User: Which surface of Bacteroides fragilis glyoxal reductase does this nanobody cover?

Target: MPQLGVGTSTLKETAAECVKHAIGLGYRLVDAAQGYDNEAEVWYGIKESGIGRSEVFIISKVSPDAVRSGKVRESLDRTIEASGGTYVDLMLIHWPVARKVKGRWRIMEKYVDVGKIRAIGVSNFNPHHVDELLAYARIKPVVNQIKIHPYMEHQEVVGNTFAKGIQVQ

Starting binder: QVQLAETGGGLVQPGGARTLSCAASESDFDFIRMGWYRQAPGKPRELVAEIFYNGNSFYGDSLKGRFTISRDNAANTVNLQMNNLAPEDTALYYCNALVLYGSYLLRYWGQGTQVTVSS

The two are predicted to dock like this:
């Protein structure tokens, strides 16, 4: 689900309009997933905003269906093509899928090697899933993302909320 | 609170070399990405290089081969080795660091260090 609330606000705006508006408000993180049927609209919204590609951090996720079926290359290629054809910043395996992660991780590692994905990680992995991955990974995951943020009103957090000890000066 | 401190700027002769360094204060979180941007007078800020926690690095289009970025995760430092410097490399160089904290992207900037290439 896009972090810009596309699923909850579609009564008034498309995903592209939501993304464009959020970038206009200062958001610089776009968190999408391949299980959402709006990836192309998300990328179009970024393009229409006029922001430089390097100013935006784009996350996408390989769906459990793609992991189970072994269609990971096709899934990655679709997302990269949808993103303007060059790269995404962070690609995650969305959910652990028993006994299928290793082969898919190796494919993602190759995409990092060729510069089509800048970083790879996982989402919703339990510690034992992470331990299993770390036993064979050539490129270690940069993150295990839990509770993907559905709210993207602010990309930078300054002050005394849950981000105490982390402030932008 | 994270602060970024750049060092290594200064005057350098054409063809010379410089290493810029950026150290982050202690943080509860690892930085997913650290990097360098630069801004010459009258020009927009541009990416020089970035490096992810896992060591993967990326460079601005015209800079690959002359500049090398590296990081030390234990020390939370990032270095930029610049070789064969030319007058067009004169700029204010900024350290940048990113944290994914829960659902938020936290971006930190240093104050910048000047590199001036002149005879």
């Amino acid at each position: 689900m896009p972090q810009l609330g596309v699923g909850t606000s579609t009564l008034k705006e498309t995903a592209a309009e939501c993304v464009k508006h959020a970038i206009g408000l200062g958001y610089r993180l776009v968190d999408a997933a391949q299980g959402y049927d709006n990836e192309a609209e998300v990328w179009y919204g970024i393009k229409e905003s006029g922001i430089g590609r390097s100013e935006v951090f784009i996350i996408s996720k390989v769906s459990p269906d793609a992991v189970r079926s072994g269609k990971v290359r096709e899934s990655l290629d679709r997302t990269i093509e949808a993103s303007g054809g060059t790269y995404v910043d962070l690609m995650l395996i969305h959910w652990p899928v028993a006994r299928k992660v290793k082969g898919r991780w190796r494919i993602m590692e190759k995409y990092v090697d060729v510069g089509k994905i800048r970083a790879i990680g996982v989402s919703n992995f339990n510690p034992h899933h992470v331990d299993e991955l770390l036993a064979y990974a050539r490129i270690k995951p940069v993150v295990n993302q839990i509770k993907i943020h559905p709210y993207m009103e602010h990309q930078e957090v300054v002050g005394n909320t849950f981000a105490k000890g982390i402030q932008v000066q | 609170q994270v602060q970024l401190a750049e060092t290594g700027g200064g005057l350098v002769q054409p063809g010379g070399a410089r290493t810029l360094s950026c150290a982050a204060s202690e943080s509860d979180f690892d930085f997913i990405r650290m990097g360098w941007y630069r801004q010459a007078p009258g020009k927009p800020r541009e990416l020089v290089a970035e490096i992810f926690y896992n060591g993967n690095s990326f460079y601005g289009d015209s800079l690959k081969g002359r500049f090398t970025i590296s990081r030390d995760n234990a020390a939370n430092t990032v270095n930029l080795q610049m070789n064969n410097l030319a007058p067009e490399d004169t700029a204010l160089y900024y350290c940048n660091a990113l944290v994914l904290y829960g659902s938020y992207l936290l971006r930190y900037w240093g104050q910048g260090t000047q590199v001036t290439v002149s005879s």

Model: It covers a hydrophobic patch of strands and loops formed by the target's Leu29, Phe57, Ile59, Ala119 and Val142, numbering each chain sequentially. The binder rests there through Ile32 in CDR1, Phe52 and Asn54 in CDR2, and Leu98, Leu100 and Leu105 in CDR3. Its Glu50 forms a salt bridge with target Arg118 but also lies near the like-charged target Asp89. All structures and outcomes here are computed predictions, unconfirmed by experiment.

User: The first trial is L106S in CDR3, where the leucine grazes target Gln155. Summarise the consequence for binding.

Model: Enhanced binding is predicted, so this becomes the working design, the baseline for comparison. The binder shifts, and its Ser106 has no lasting contact. A small polar residue may suit a spot where leucine was hardly buried against the target.

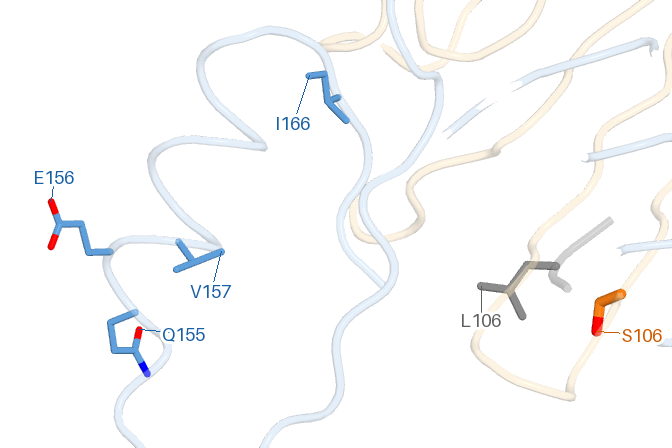
L106S, with the old side chain gray, the new one orange, and target Gln155, Glu156, Val157 and Ile166 blue. Each close-up shows one of several predicted models, with close polar atoms joined by dashes; the description keeps to bonds found in a majority of the models.

User: In CDR2, Tyr53 lies against target Gly165, Ile166 and Gln167. Does Y53N favour binding or disfavour it?

Model: It favours predicted binding and is kept. The asparagine rests on target Val142 and hydrogen-bonds to its backbone, while binder Tyr37 gains a hydrogen bond to the backbone of target Ser54. The short amide probably reaches a partner that the bulky ring cannot.

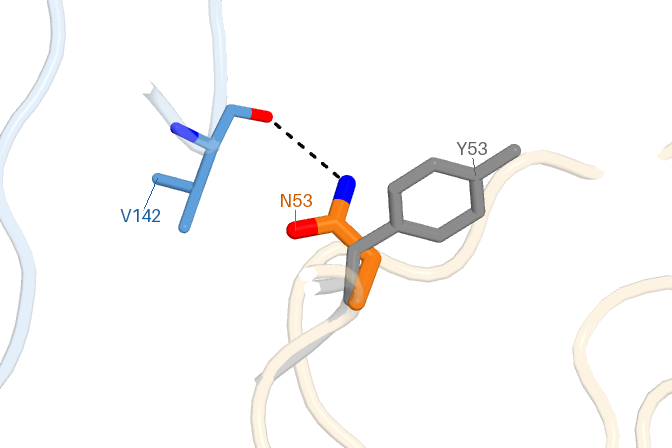
Y53N beside target Val142, with the old binder overlaid on the new pose.

User: Val99 in CDR3 has no stable target contact. Briefly: V99Y and binding?

Model: No clear effect is predicted, so the working design stands. The tyrosine finds no partner either. The pose changes and binder Tyr104 meets target Met152, apparently without net benefit.

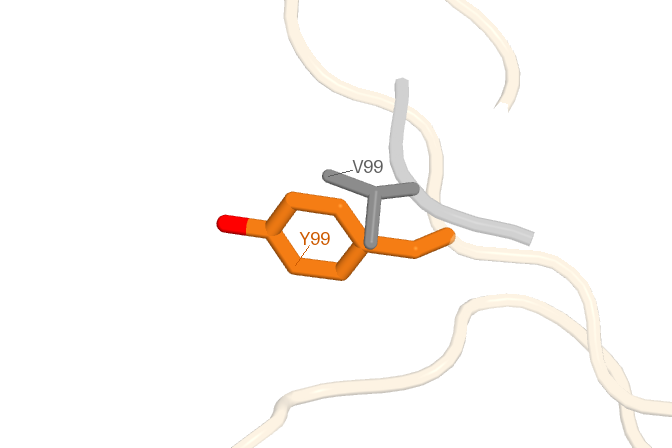
V99Y, with no target residue near enough to draw.

User: Tyr104 in CDR3 brushes target Leu29. Is Y104S deleterious to binding?

Model: Yes, it is predicted to be deleterious and is dropped. The serine makes no lasting contact, the binder moves, and its Arg33 loses a salt bridge to target Asp89. Since the tyrosine touched so little, the cost may be indirect, through loop shape.

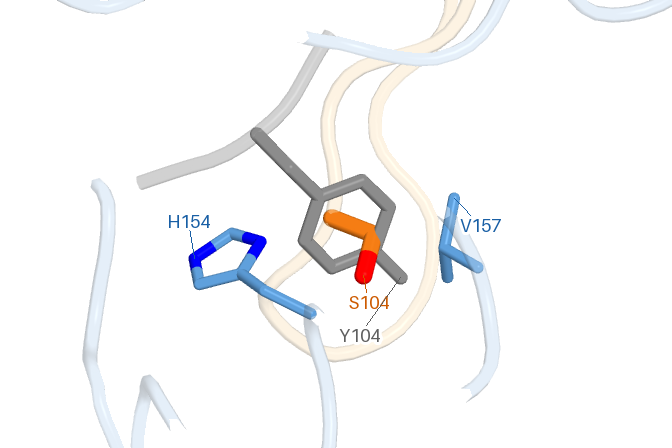
Y104S with target His154 and Val157, the old binder overlaid on the new pose.

User: Phe58 in CDR2 leans on target Arg118. Sort F58P: stronger binder, weaker binder, or no change.

Model: Weaker binder, as modelled, so it is set aside. Proline still touches that arginine, but binder Phe52 leaves target Phe57 and the bridge to target Asp89 breaks. Proline lacks both an aromatic face and a backbone NH, which may unsettle CDR2.

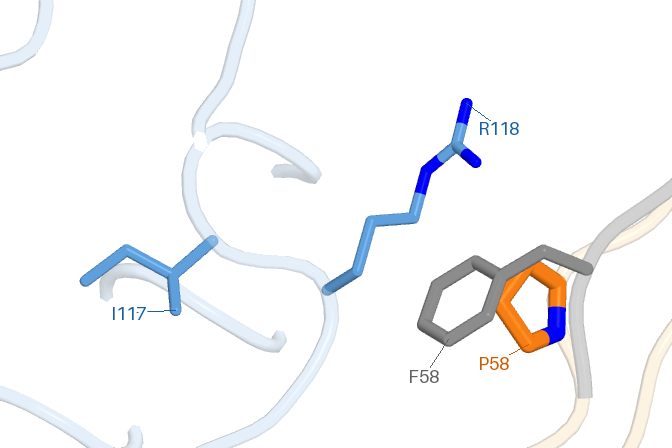
F58P beside target Ile117 and Arg118.

User: Arg33 in CDR1 touches target Phe57 as well as pairing with Asp89. With R33F, is binding tightened or loosened?

Model: Seemingly neither, in the prediction, and arginine stays. Phenylalanine keeps the contact with target Phe57 but forfeits the bridge. In the shifted pose, binder Leu98 and Leu100 reach target Leu29 and Val143 respectively, binder Phe52 leaves target Arg118, and binder Arg45 nears the like-charged target Arg28. The added packing may offset the losses.

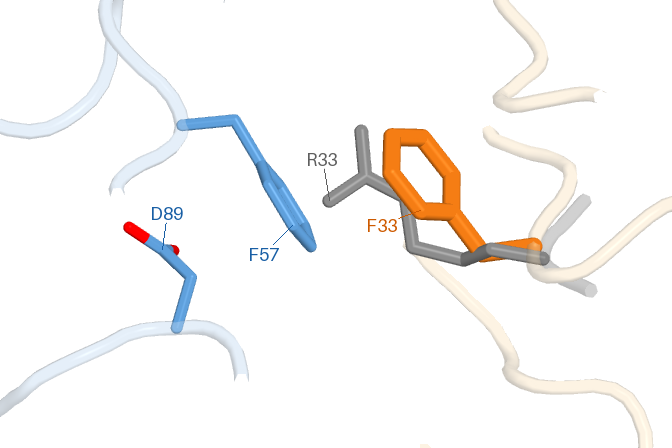
R33F beside target Phe57 and Asp89.

User: Gly102 in CDR3 only skims target Gln145. Summarise the binding consequence of G102R.

Model: Reduced binding is predicted, so glycine stays. The new arginine finds no steady partner. The binder repositions, bringing its Arg45 to target Glu55 and its Arg107 to target Arg28, but loses the bridge to target Asp89. The loop may need glycine's small size or flexibility.

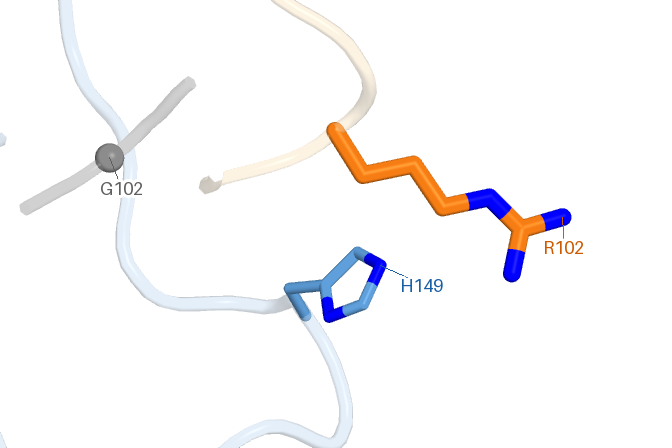
G102R with target His149, the old binder overlaid on the new pose.

User: Next come F58Y, V99Y, S106Y and R107T together. Binder Phe58 rests on target Arg118, binder Arg107 hydrogen-bonds to the backbone of target Glu55, and the other two lack steady contacts. Does the set favour binding or disfavour it?

Model: It favours modelled binding, and all four enter the working design. Binder Tyr58 adds a hydrogen bond to the backbone of target Arg118, and binder Tyr99 meets target Gln167. The binder's Tyr106 and Thr107 hold no contact. No single replacement can take the credit, and V99Y alone was neutral.

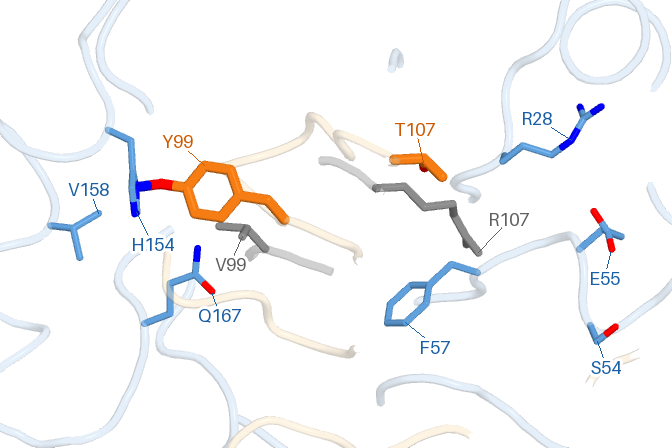
R107T and V99Y with target residues including Arg28, Glu55 and Gln167.

User: Phe31 in CDR1 just reaches target Gln167. Briefly: F31H and binding?

Model: It impairs predicted binding and is discarded. Histidine makes no stable contact. As the pose changes, binder Tyr106 meets target Ile166, but binder Leu100 leaves target Ile59 and the salt bridges to target Asp89 and Glu55 disappear. Phenylalanine may help support CDR1.

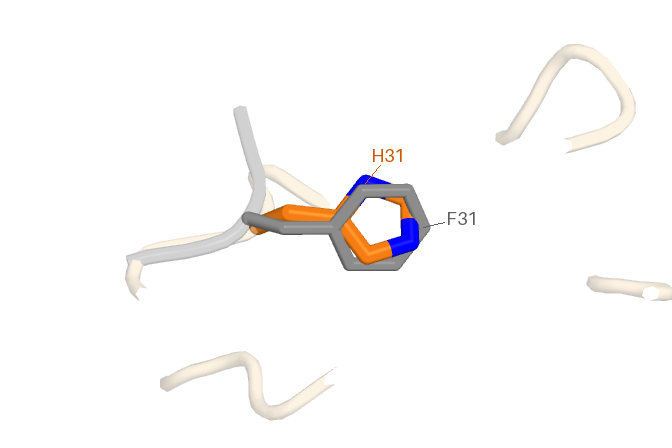
F31H, the old binder overlaid on the new pose, with no target residue in drawing range.

User: The binder's Phe29, also in CDR1, has no lasting target contact. Is F29V deleterious?

Model: No, it is predicted to be advantageous and carries forward. Valine has no steady contact either, and binder Leu100 loses its packing against target Ile59. The contacts do not explain this gain.

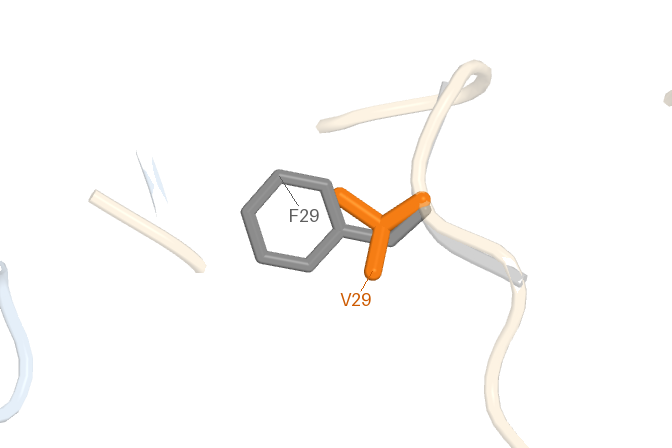
F29V, the old binder overlaid on the new pose, with no target residue near enough to draw.

User: Binder Asn53 hydrogen-bonds to target Val142, while CDR3's Leu98 and Tyr106 touch target Phe57 and Ile166 respectively. Sort N53W, L98I and Y106V together: stronger, weaker, or no change.

Model: A far weaker binder is predicted, and none is kept. Tryptophan has no stable contact, isoleucine touches target Leu29 and Phe57, and valine meets target Pro2. The displaced binder loses the bridge to target Asp89, and its Ile32 and Leu47 leave target Val142 and Ser54. Losing the asparagine's hydrogen bond plausibly contributes, though this trial does not isolate it.

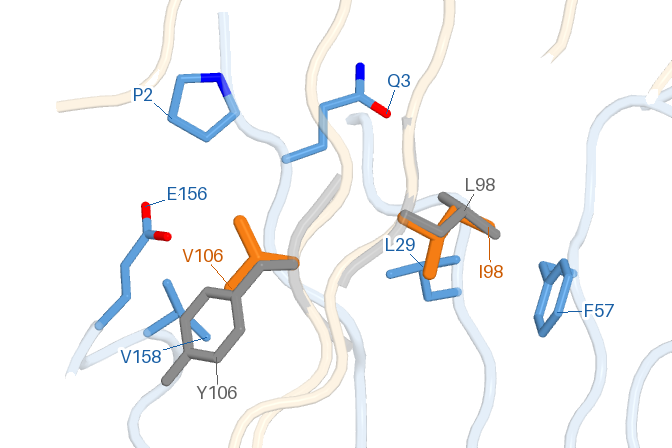
Y106V and L98I with target residues including Pro2, Leu29 and Phe57, the old binder overlaid on the new pose.

User: Binder Asn54 hydrogen-bonds to the backbone of target Lys140 and touches Val142. In CDR3, Tyr99 meets target Gln167, Leu100 meets target Val143, and Ser103 grazes target Leu29, Gln145 and Met152. With N54D, Y99R, L100W and S103L, is binding tightened or loosened?

Model: Greatly loosened, by the look of the prediction, so the working design stands. Aspartate stays against target Val142 but loses the hydrogen bond, and the new arginine and leucine find no partners. Tryptophan spreads over target Ile59, Val143 and Gln145, yet the bridges to target Asp89 and Glu55 vanish. Extra packing apparently cannot cover the losses, though blame cannot be assigned individually.

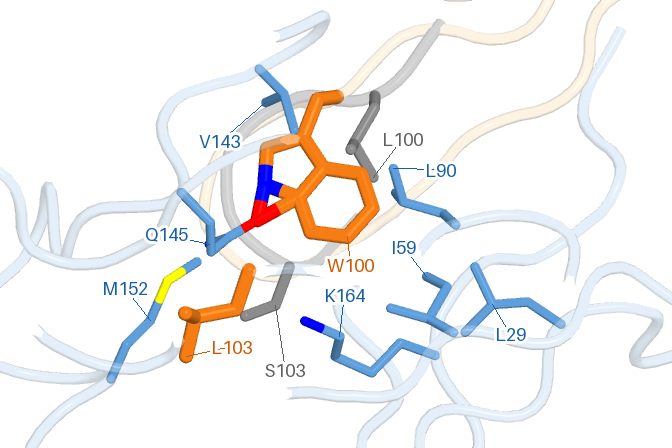
L100W and S103L with target residues including Ile59, Val143 and Gln145.

User: Binder Ser103 still has those light contacts, while its neighbours Tyr101 and Tyr104 have no steady ones. Briefly: Y101L, S103R and Y104Q together, and binding?

Model: They improve predicted binding and are all kept. Arginine forms a salt bridge with target Asp31, glutamine brushes target Leu29, and leucine has no lasting contact. In the adjusted pose, binder Tyr37 adds a hydrogen bond to target Ser54 and touches Glu55, while binder Leu105 reaches target Arg28. The new charge pair is a plausible contributor, but is not tested alone.

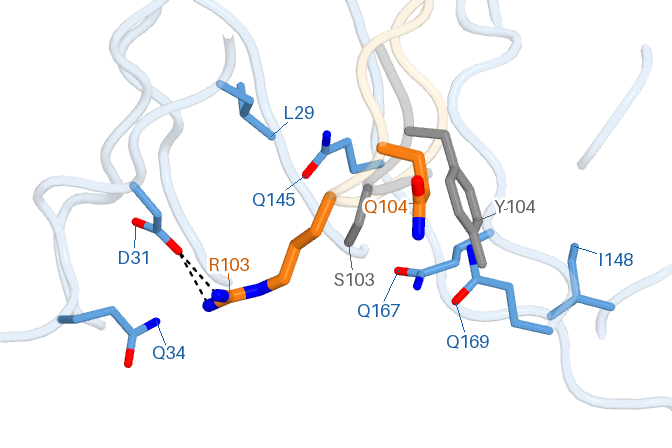
S103R and Y104Q with target residues including Leu29, Asp31 and Gln145.

User: In CDR3, Tyr99 and Leu101 now lack stable contacts, the Gly102 backbone hydrogen-bonds to target Gln145, and Leu105 covers target Arg28, Leu29 and Phe57. Do Y99L, L101I, G102S and L105Q together favour binding or disfavour it?

Model: They disfavour computed binding and are dropped. The first two still find no partner. Serine hydrogen-bonds to the backbone of target Ile146 and touches Ile148, but glutamine retains only target Leu29. The binder shifts, losing the bridge to target Asp89 and some contact with Ser54. A polar side chain on the hydrophobic patch, or the loss of glycine, may be responsible.

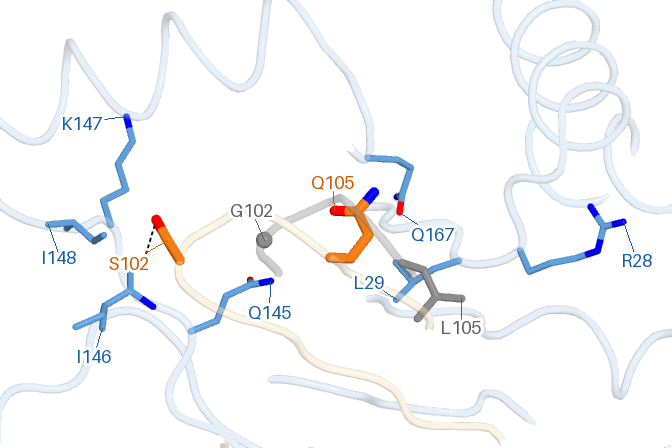
L105Q and G102S with target residues including Arg28, Leu29, Ile146 and Ile148.

User: Binder Tyr58 lies against target Arg118 and hydrogen-bonds to its backbone. Briefly: Y58L and binding?

Model: It impairs modelled binding, so tyrosine stays. Leucine touches the arginine without the hydrogen bond, and the altered pose loses the bridge to target Asp89 and binder Tyr37's hydrogen bonds to target Ser54. Binder Leu100 does regain target Ile59. As with proline, the missing aromatic ring may matter.

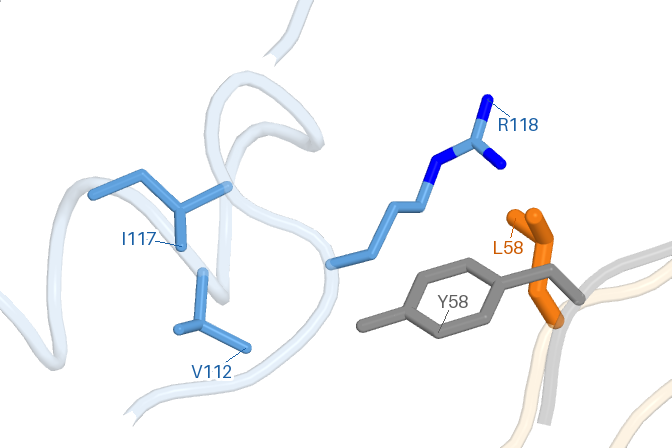
Y58L beside target Val112, Ile117 and Arg118.

User: Binder Val29 holds no steady target contact. Is V29L deleterious?

Model: Yes, deleterious in the prediction, and valine stays. Leucine has no lasting contact either, but the binder shifts, gaining some packing elsewhere while losing the bridge to target Asp89 and part of its contact with Ser54. Valine outperforms both phenylalanine and leucine, so its compact shape may suit CDR1 internally.

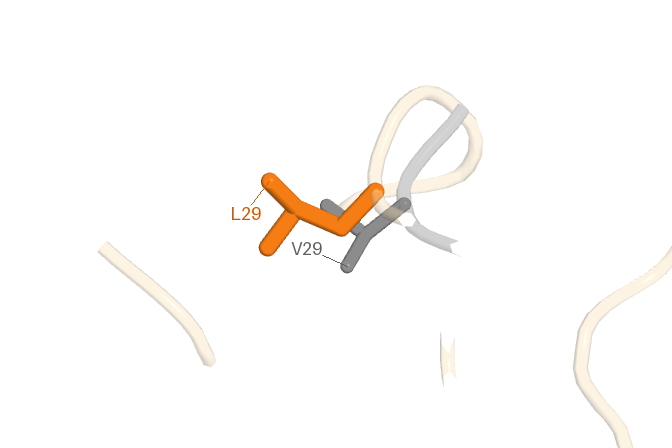
V29L, the old binder overlaid on the new pose, with no target residue in drawing range.

User: Return to binder Tyr58, with its packing and hydrogen bond at target Arg118. Sort Y58F: stronger, weaker, or no change.

Model: Essentially no change is predicted, and the working design stands. The pose shifts, and phenylalanine keeps the packing without the hydrogen bond. Taken with proline and leucine, this suggests that the ring matters more than the hydroxyl.

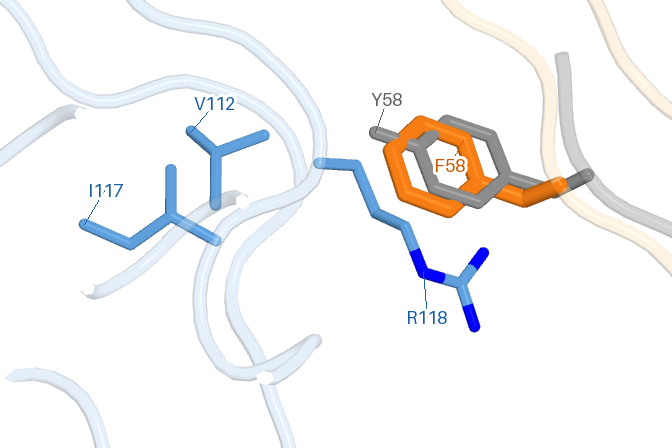
Y58F beside target Val112, Ile117 and Arg118.

User: Binder Phe52 nestles among target Phe57, Arg118, Ala119 and Val142. In CDR3, Leu100 touches target Leu29 and Gly102 hydrogen-bonds to target Gln145. With F52I, L100M and G102Q, is binding tightened or loosened?

Model: Greatly loosened, by the look of the prediction, and none is kept. The variant cannot be placed reliably, so its contacts are unknown. Removing the central aromatic ring is a reasonable suspect, but either other replacement could contribute.

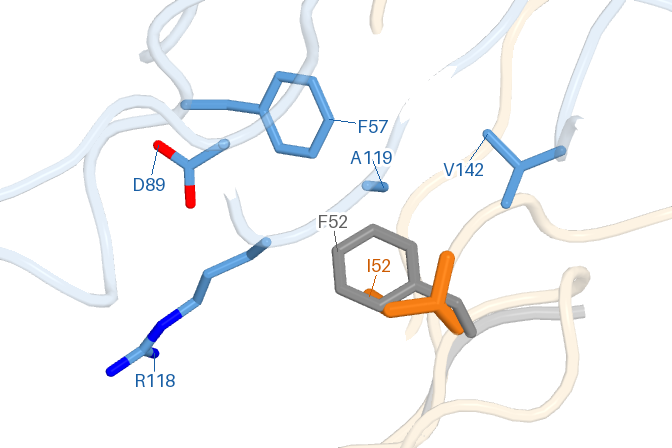
F52I with target Phe57, Asp89, Arg118, Ala119 and Val142, the variant overlaid on the earlier design's pose.

User: Which design comes out best overall?

Model: The working design carrying F29V, Y53N, F58Y, V99Y, Y101L, S103R, Y104Q, L106Y and R107T. It is predicted to bind far better than the start, with a confidently modelled interface.

Final binder: QVQLAETGGGLVQPGGARTLSCAASESDVDFIRMGWYRQAPGKPRELVAEIFNNGNSYYGDSLKGRFTISRDNAANTVNLQMNNLAPEDTALYYCNALYLLGRQLYTYWGQGTQVTVSS

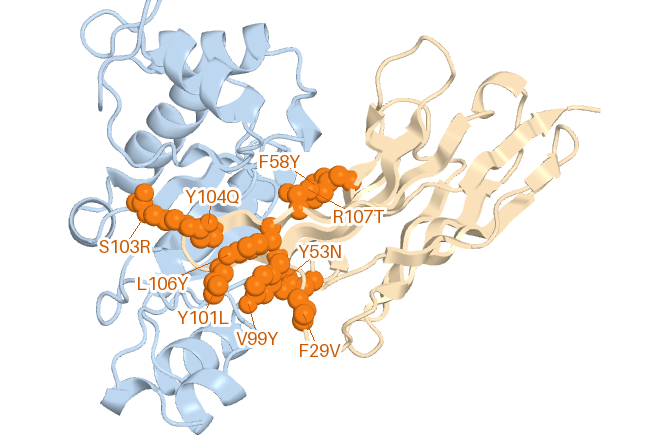
The whole final complex, target pale blue and binder pale orange, with side chains that differ from the start as orange spheres.

User: What does this target want from a binder?

Model: The predictions favour hydrophobic cover over target Leu29, Phe57 and Val142, supplied by binder Ile32, Phe52, Leu98, Leu100 and Leu105, plus an aromatic ring at binder position 58 against target Arg118.

Around that core they favour matched polar partners. Binder Asn53 and Asn54 bond to the target backbone at Val142 and Lys140, and binder Tyr37 to target Ser54. Binder Arg33, Arg45, Glu50 and Arg103 pair with target Asp89, Glu55, Arg118 and Asp31 respectively. The bridge to target Asp89 disappears in most poorer variants, yet R33F is neutral, so it may mark a favourable pose without being essential.

Within the binder's loops, the predictions favour valine at 29, phenylalanine at 31 and glycine at 102. They argue against proline or leucine at 58, bulky rings at 53 and serine at 104. Replacing binder Phe52, Asn54 or Leu105 also looks risky, though that evidence comes only from combined replacements.